Tuning a nanobody against a Methyloglobulus Rap1a domain

A protein surface that mixes aromatic rings, hydroxyl groups and charges poses a chemical problem: a binder must cover the greasy parts without stranding polar groups away from water. The Rap1a immunity protein domain-containing protein from Methyloglobulus presented such a site, built from helices and neighbouring loops. All structures and binding changes described here were computed predictions, not experimental observations.

Target sequence: MLLVTSGCHAGVVEKGVGASSSITVDNVNLSASQFFSAFTNPNESERDRAMLYLLGVLDATEKKSWCAYSTLKTITIRENIFEFFKKLPSDKLKDRASSVIEEALHSLFPCGDRK

Starting nanobody: QVQLVESGGGLVQAGDSLRLSCAASGRTDDIAFSGWFRQALGKEREFVAVILLNLGDTYYTDSVKGRFTISRDNAKNTVYLQMNSLKPEDTAVYYCARPSPSAMTPTPDPSKYAYWGQGTQVTVSS

The predicted pose of the binder on its target:
Amino acid sequence: MLLVTSGCHAGVVEKGVGASSSITVDNVNLSASQFFSAFTNPNESERDRAMLYLLGVLDATEKKSWCAYSTLKTITIRENIFEFFKKLPSDKLKDRASSVIEEALHSLFPCGDRK
Amino acid sequence: QVQLVESGGGLVQAGDSLRLSCAASGRTDDIAFSGWFRQALGKEREFVAVILLNLGDTYYTDSVKGRFTISRDNAKNTVYLQMNSLKPEDTAVYYCARPSPSAMTPTPDPSKYAYWGQGTQVTVSS
């Protein structure tokens, strides 16, 4: 990602040693850490990949493990996923990303009970 | 409501190493990343490095890549900057900084950081 600092200069923030790499078609068992690394990445292209992964989980799991409400917006889901992952215990970072996302969605947006 | 205190600055010679510490107190569990900035005399504050506190992912400005290492000890609420192979150009006041809780993405833009330490002077003589 190219970042502009003072004046017309472009600043570049490069990924450091030990950081998770981007999401690719080879990530069959994507970890929560790899997902969140892309989700928070300074590079917009990497964030877009994470959002598309999230979209897939949303579409696969809605009305099963979680339920959208009429006023629920995509930005609200994104913000809540961020807050859930920000405090995710370190031992859960190696869990499958889709499972952790589904756990978050179930906790945040449960389907209603029937009488 | 985060307080940040830097330490570890000093006067060293070119080629030397220094380790800066940034101890955080107050409400620290709500912040996703922490960064180091520096300001040389007569210049604007510039980005040095940032770390995602939970993940450990790190990002650096080009001029320090390979020489500086940012790290954290979450149990101590402390972030470190290990500065190796110091050059006279690294002379500056070094600040640690943290964003507001809503910030999702690390950024080199100092205006996006809400909490700042007092700064610690690093002087590298040739």
């Amino acid at each position: 990602m190219l970042l502009v600092t003072s004046g017309c200069h472009a600043g570049v923030v490069e990924k450091g040693v030990g950081a998770s790499s981007s999401i690719t078609v080879d990530n069959v068992n994507l970890s929560a850490s790899q997902f969140f690394s892309a989700f928070t990445n300074p590079n917009e292209s990497e964030r877009d990949r994470a959002m598309l992964y999230l979209l897939g989980v949303l579409d696969a799991t809605e009305k099963k493990s979680w339920c959208a409400y009429s006023t629920l917006k995509t930005i609200t889901i994104r913000e809540n996923i961020f807050e859930f992952f920000k405090k995710l215990p370190s031992d859960k970072l190696k869990d499958r990303a889709s499972s952790v996302i589904e756990e978050a969605l179930h906790s945040l947006f449960p389907c209603g009970d029937r009488k | 409501q985060v307080q940040l205190v830097e330490s570890g600055g000093g006067l060293v010679q070119a080629g030397d190493s220094l380790r800066l510490s940034c101890a955080a107190s107050g409400r620290t569990d709500d912040i996703a990343f922490s960064g180091w900035f520096r300001q040389a005399l007569g210049k604007e504050r510039e980005f040095v490095a940032v770390i995602l506190l939970n993940l450990g992912d790190t990002y650096y400005t080009d001029s320090v890549k390979g020489r500086f290492t940012i790290s954290r000890d979450n149990a101590k609420n402390t972030v470190y900057l290990q500065m190796n192979s110091l050059k006279p150009e690294d002379t500056a006041v070094y600040y640690c900084a943290r964003p507001s809780p809503s910030a999702m993405t690390p950024t080199p833009d100092p205006s996006k950081y809400a909490y700042w330490g007092q700064g610690t002077q690093v002087t590298v003589s040739s």

Numbering is sequential along each chain, not by an antibody scheme. Mutations always refer to the nanobody, whose binding loops are CDR1, CDR2 and CDR3. Each variant was made from, and compared with, the best design so far, called the template.

The first variant was p.Leu55Val + p.Thr58Ala, both in CDR2. Leu55 had rested against target Ser33, Phe36, Ser37 and Leu93, while Thr58 shared a backbone hydrogen bond with target Gly16. The pair was predicted to stabilize the complex and entered the template. Val55 kept only Ser33 and Phe36, and Ala58 just grazed Gly16. Binder Leu52 gained contact with target Thr40, although a salt bridge to target Lys87 and a hydrogen bond to target Leu88 disappeared. The smaller side chains may have let CDR2 settle differently.

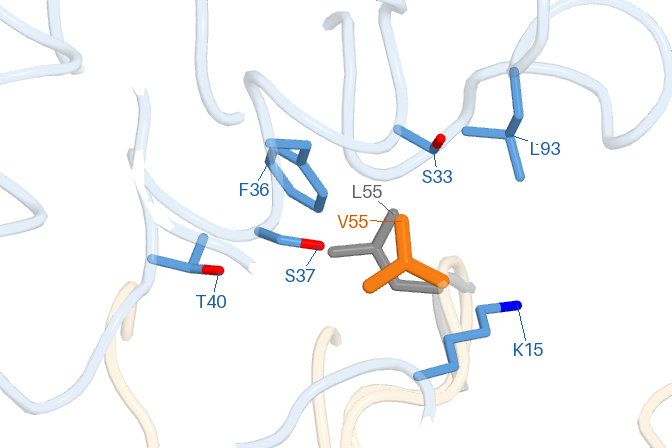
p.Leu55Val near target Ser33, Phe36, Ser37 and Leu93, with the old side chain gray, the new one orange and target residues blue. The close-ups each come from a single predicted structure, whose polar contacts are dashed; the text goes by what most predictions agree on, which may be fewer bonds.

In p.Asp57Tyr + p.Met104Asp, the CDR2 aspartate had hydrogen-bonded to target Ser37, and the CDR3 methionine had lain against Arg78, Glu79 and Phe82 on a target helix. Predicted affinity decreased sharply. No reliable binding arrangement emerged, but a carboxylate beside Glu79 and Phe82 could have been costly, as could a bulky ring at position 57.

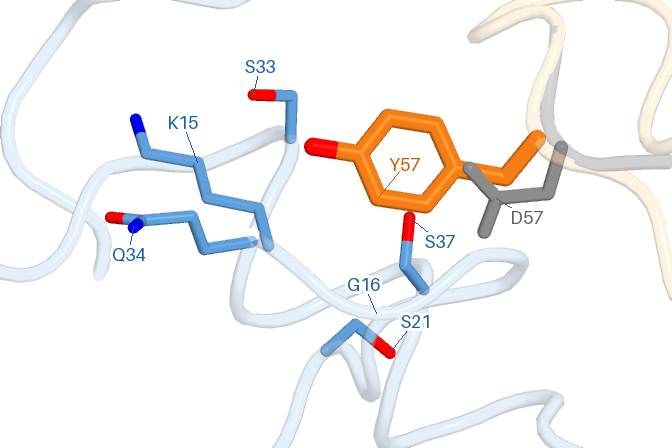
p.Asp57Tyr with target Lys15, Ser21, Ser33 and Ser37.

The variant p.Ala32Asp + p.Ala58Val changed a CDR1 alanine touching target Phe82 and Lys86, and the alanine grazing target Gly16. It was predicted to bind far more weakly. The nanobody could not be placed with confidence. Burying a charge against Phe82 may have outweighed any attraction to Lys86, though the valine could also have contributed.

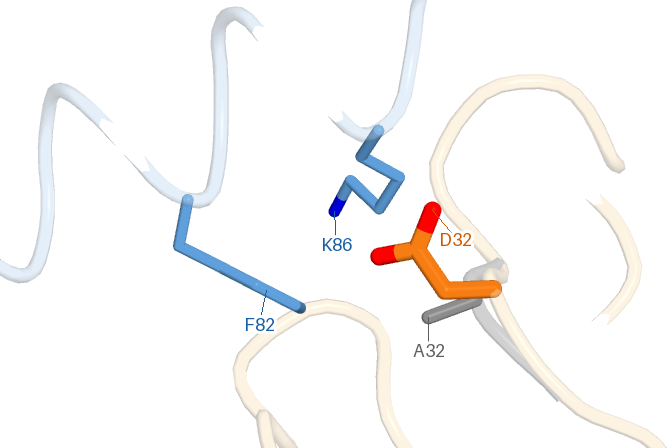
p.Ala32Asp laid onto the template's pose, beside target Phe82 and Lys86.

Next, p.Asp57Ser + p.Ser102Asp replaced the partner of target Ser37 and a CDR3 serine that brushed target Phe82 and Glu83. These mutations were expected to reduce affinity. Ser57 preserved the hydrogen bond, but Asp102 found no stable contact and the nanobody shifted. Repulsion from Glu83 was a plausible cause.

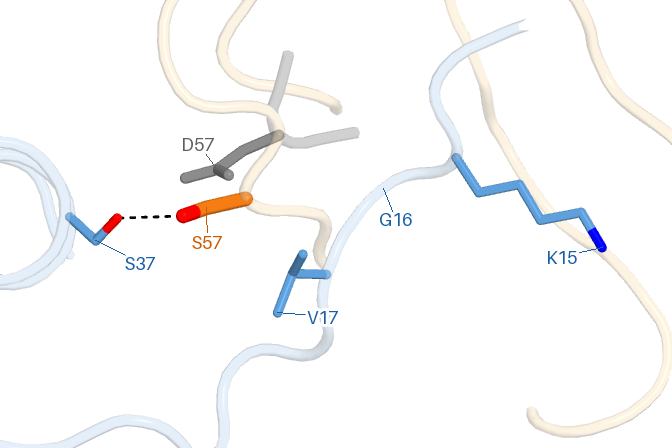
p.Asp57Ser with target Lys15, Gly16, Val17 and Ser37.

The single mutation p.Met104Trp enlarged the side chain lying on target Arg78, Glu79 and Phe82. It was predicted to destabilize the complex greatly. Tryptophan retained Arg78 and Phe82 and exchanged Glu79 for target Phe39. The contacts alone did not explain so large a loss; perhaps flexible methionine followed the helix surface better than a rigid indole.

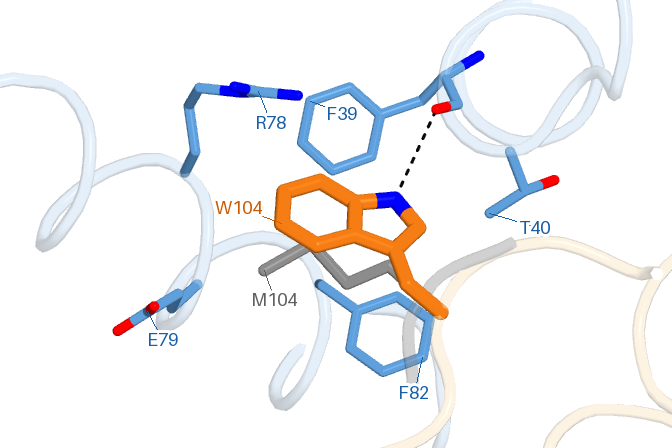
p.Met104Trp among target Phe39, Arg78, Glu79 and Phe82.

With p.Ala32Tyr + p.Asp57Glu, the methyl group beside target Phe82 and Lys86 gained a phenol ring, and the acid bonded to target Ser37 grew longer. Predicted affinity decreased. Glu57 kept its bond, and Tyr32 added contacts with target Phe36 and Thr40, hydrogen-bonding to the latter. However, binder Leu52 lost Thr40, suggesting that the ring gained its contacts by crowding a neighbour.

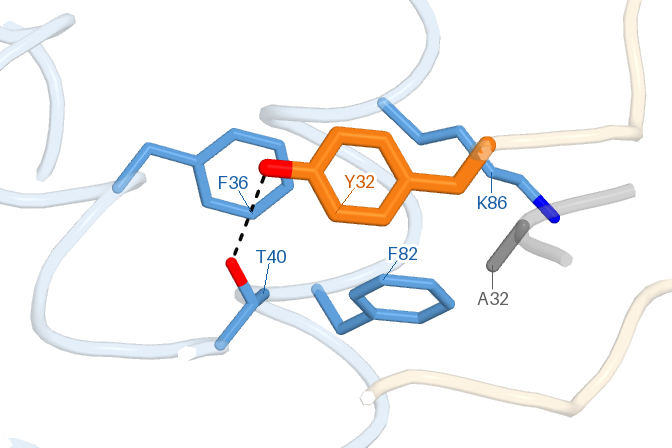
p.Ala32Tyr with target Phe36, Thr40, Phe82 and Lys86.

The variant p.Leu52Asn + p.Ala103Leu altered the CDR2 leucine touching target Thr40 and a CDR3 alanine at the edge of target Phe82. It was predicted to bind more tightly and became the template. Asn52 hydrogen-bonded to Thr40, while Leu103 still scarcely reached Phe82. Binder Phe33, Asn54 and Val55 gained packing against target Thr40, Lys86 and Ser37, respectively, although Asn54 lost its bond to the target Phe85 backbone. An amide probably suited the polar threonine, but neither mutation was tested alone.

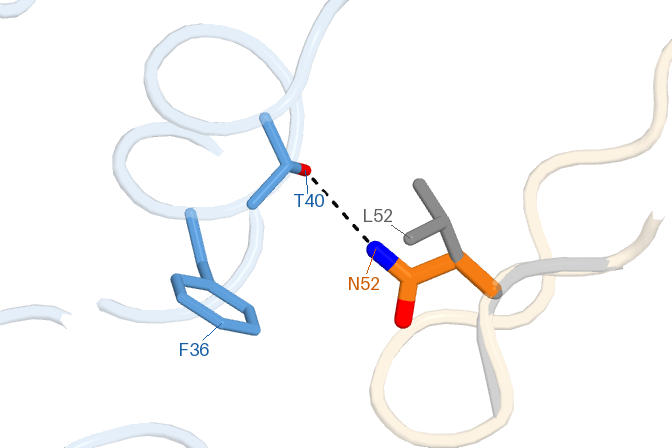
p.Leu52Asn near target Phe36 and Thr40, with the previous binder laid onto the new pose.

In p.Asp57Leu + p.Thr105Leu, leucines replaced the partner of target Ser37 and a CDR3 threonine resting on target Thr40 and Arg47. The combination was expected to reduce affinity. Leu105 kept both contacts, whereas Leu57 only skimmed target Ser21, Ser37 and Asn41. A hydrocarbon cannot hydrogen-bond to these polar residues, which may explain the loss.

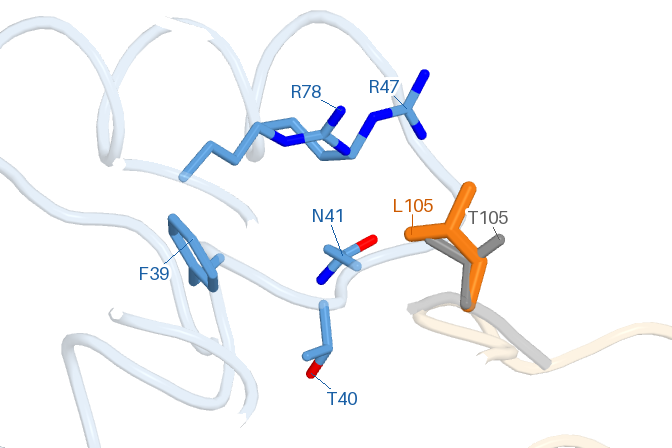
p.Thr105Leu with target Phe39, Thr40, Asn41 and Arg47.

Then came p.Val55Ile + p.Asp57Gly. Val55 had contacted target Ser33, Phe36 and Ser37, with Asp57 bonded to that same Ser37. The variant was predicted to bind much more weakly. Ile55 additionally reached target Leu93, but Gly57 made no lasting contact. Binder Asn54 traded its packing on target Phe36 and Lys86 for a bond to the target Leu88 backbone. Glycine may have loosened the loop as well as removing a polar anchor.

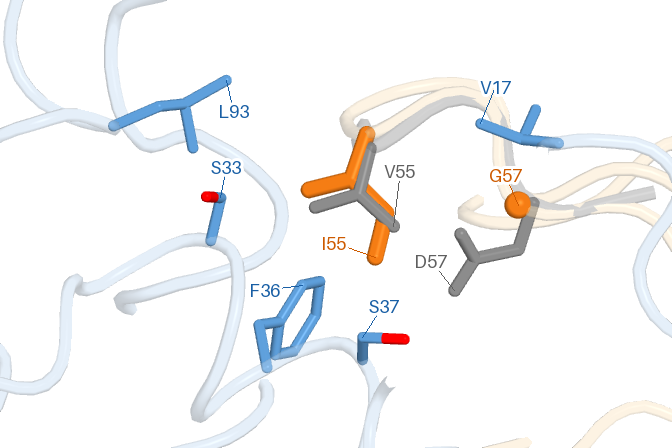
p.Val55Ile + p.Asp57Gly with target Ser33, Phe36, Ser37 and Leu93.

The mutation p.Asn54Ile changed a CDR2 residue that touched target Phe36 and Lys86 and hydrogen-bonded to the Lys86 backbone. It was expected to enhance affinity and was carried forward. Ile54 gave up the bond, kept both contacts and added target Leu93. Phe36, Leu93 and the lysine's hydrocarbon stem offered a greasy patch, and covering it was apparently worth more than the hydrogen bond.

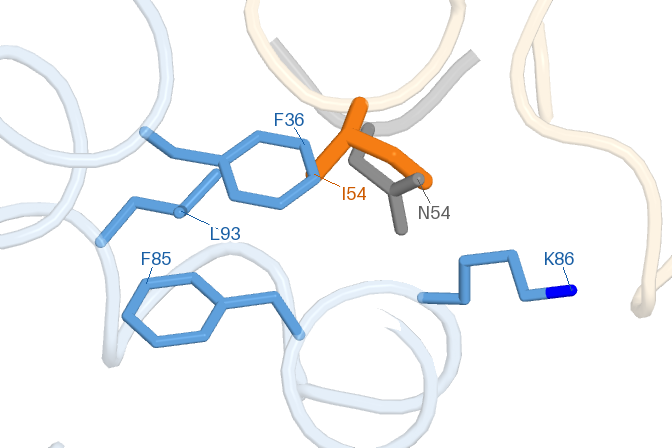
p.Asn54Ile among target Phe36, Phe85, Lys86 and Leu93.

The variant p.Phe33Leu + p.Tyr59Val replaced two aromatic residues: Phe33 of CDR1, on target Thr40, and Tyr59 of CDR2, across target loop residues Glu14, Lys15 and Pro42. Predicted affinity decreased. Leu33 lost steady contact, and Val59 hardly reached Pro42. The nanobody moved, gaining contacts with target Gly16 and Val17 but losing the template's salt bridge from binder Asp29 to target Lys87. The smaller side chains probably lacked the rings' reach.

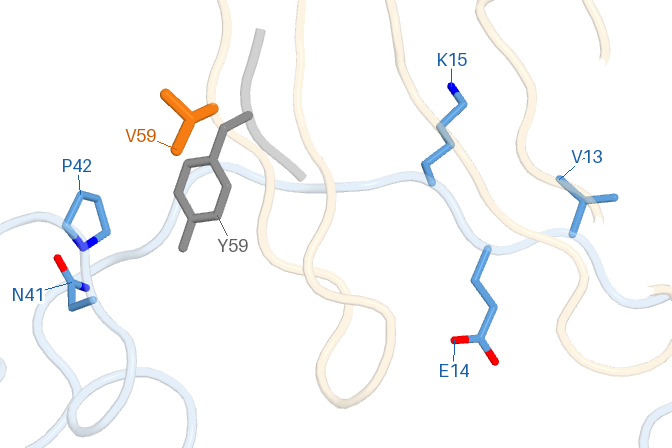
p.Tyr59Val with target Glu14, Lys15 and Pro42.

With p.Ile54Phe, a ring replaced the branched chain touching target Phe36, Lys86 and Leu93. This was predicted to destabilize the complex. Phe54 lost Leu93 and the nanobody shifted, breaking the Asp29 salt bridge and separating binder Ala32 from Lys86. The patch seemed to select for shape as well as hydrophobicity.

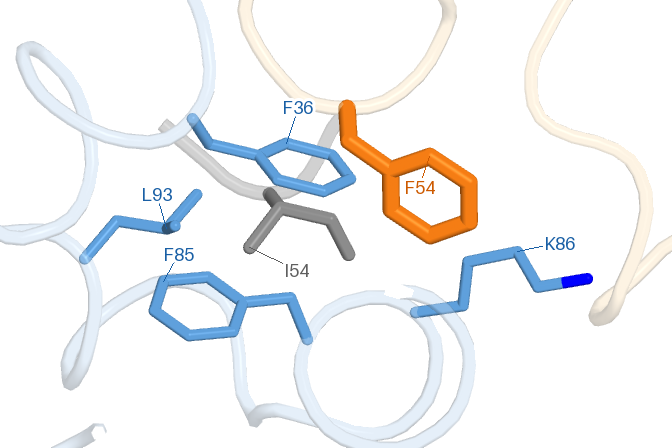
p.Ile54Phe beside target Phe36, Lys86 and Leu93.

In p.Ile54Asp + p.Asp109Tyr, the same isoleucine changed along with a CDR3 aspartate that had no persistent target contact. Predicted affinity decreased steeply. In the shifted complex, Asp54 touched only target Phe36, and Tyr109 remained unengaged. Removing water from a carboxylate at a greasy patch was the likely penalty, although an indirect effect of Tyr109 could not be excluded.

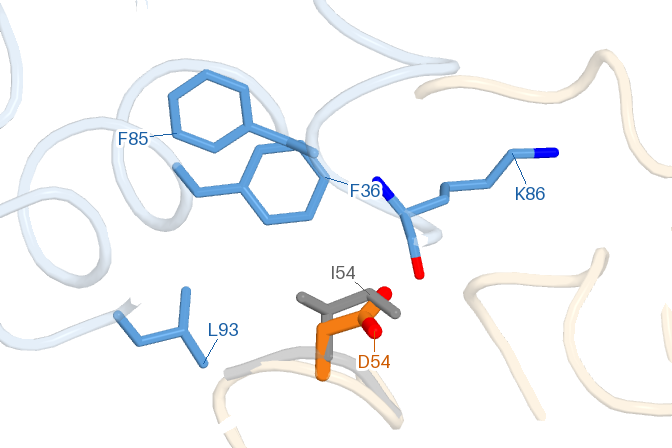
p.Ile54Asp beside target Phe36, Lys86 and Leu93.

The variant p.Tyr59Phe + p.Leu103Ile removed the hydroxyl from the ring on target Glu14, Lys15 and Pro42, and reshaped the leucine brushing target Phe82. Predicted affinity was essentially unchanged, so the template stayed. Phe59 contacted target Gly18 and Pro42, Ile103 remained peripheral, and binder Phe33 gained Phe82. The ring at position 59 may therefore have mattered more than its hydroxyl.

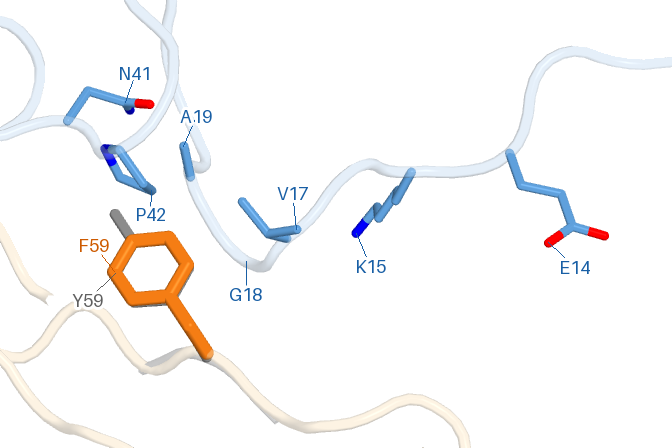
p.Tyr59Phe with target Glu14, Lys15, Gly18 and Pro42.

The pair p.Ala32Leu + p.Asp57Ser changed the alanine against target Phe82 and Lys86 and the aspartate bonded to target Ser37. It was predicted to destabilize the complex severely. Ser57 kept the bond, while Leu32 touched target Phe36, Thr40 and Phe82 but lost Lys86. The nanobody shifted, and its Asp29 parted from target Lys87. Extra bulk at position 32 may have displaced CDR1, though losing the charge at 57 could also have mattered.

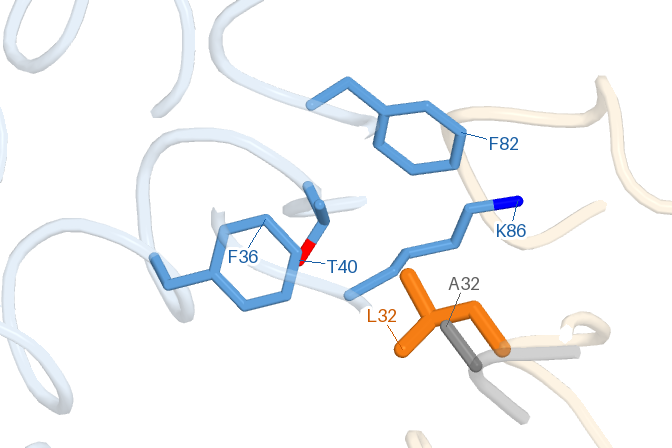
p.Ala32Leu with target Phe36, Thr40, Phe82 and Lys86.

The best design overall carried p.Leu52Asn + p.Asn54Ile + p.Leu55Val + p.Thr58Ala + p.Ala103Leu. It was predicted to bind far more tightly than the starting nanobody, with a confidently modelled interface.

Final sequence: QVQLVESGGGLVQAGDSLRLSCAASGRTDDIAFSGWFRQALGKEREFVAVINLIVGDAYYTDSVKGRFTISRDNAKNTVYLQMNSLKPEDTAVYYCARPSPSLMTPTPDPSKYAYWGQGTQVTVSS

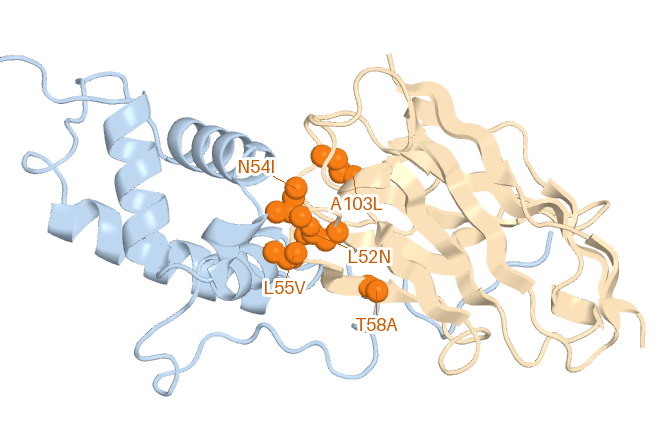
The whole final complex, with the target pale blue, the binder pale orange and side chains that differ from the start as orange spheres.

The predictions favored a CDR2 that matched the target's mixed chemistry: isoleucine at 54 against target Phe36, Lys86 and Leu93, compact valine at 55, asparagine at 52 for target Thr40, and an aromatic ring at 59 over target Pro42. They also favored aspartate at 57 for target Ser37, since every replacement fared worse, though always alongside another mutation. In the other loops, the preferred design kept small Ala32 and flexible Met104 against target Phe82, Phe33 on target Thr40, and Asp29 paired with target Lys87. The predictions argued against aromatic bulk at 54 and 104 and, less directly, against larger residues at 32 or acids at any of these three positions.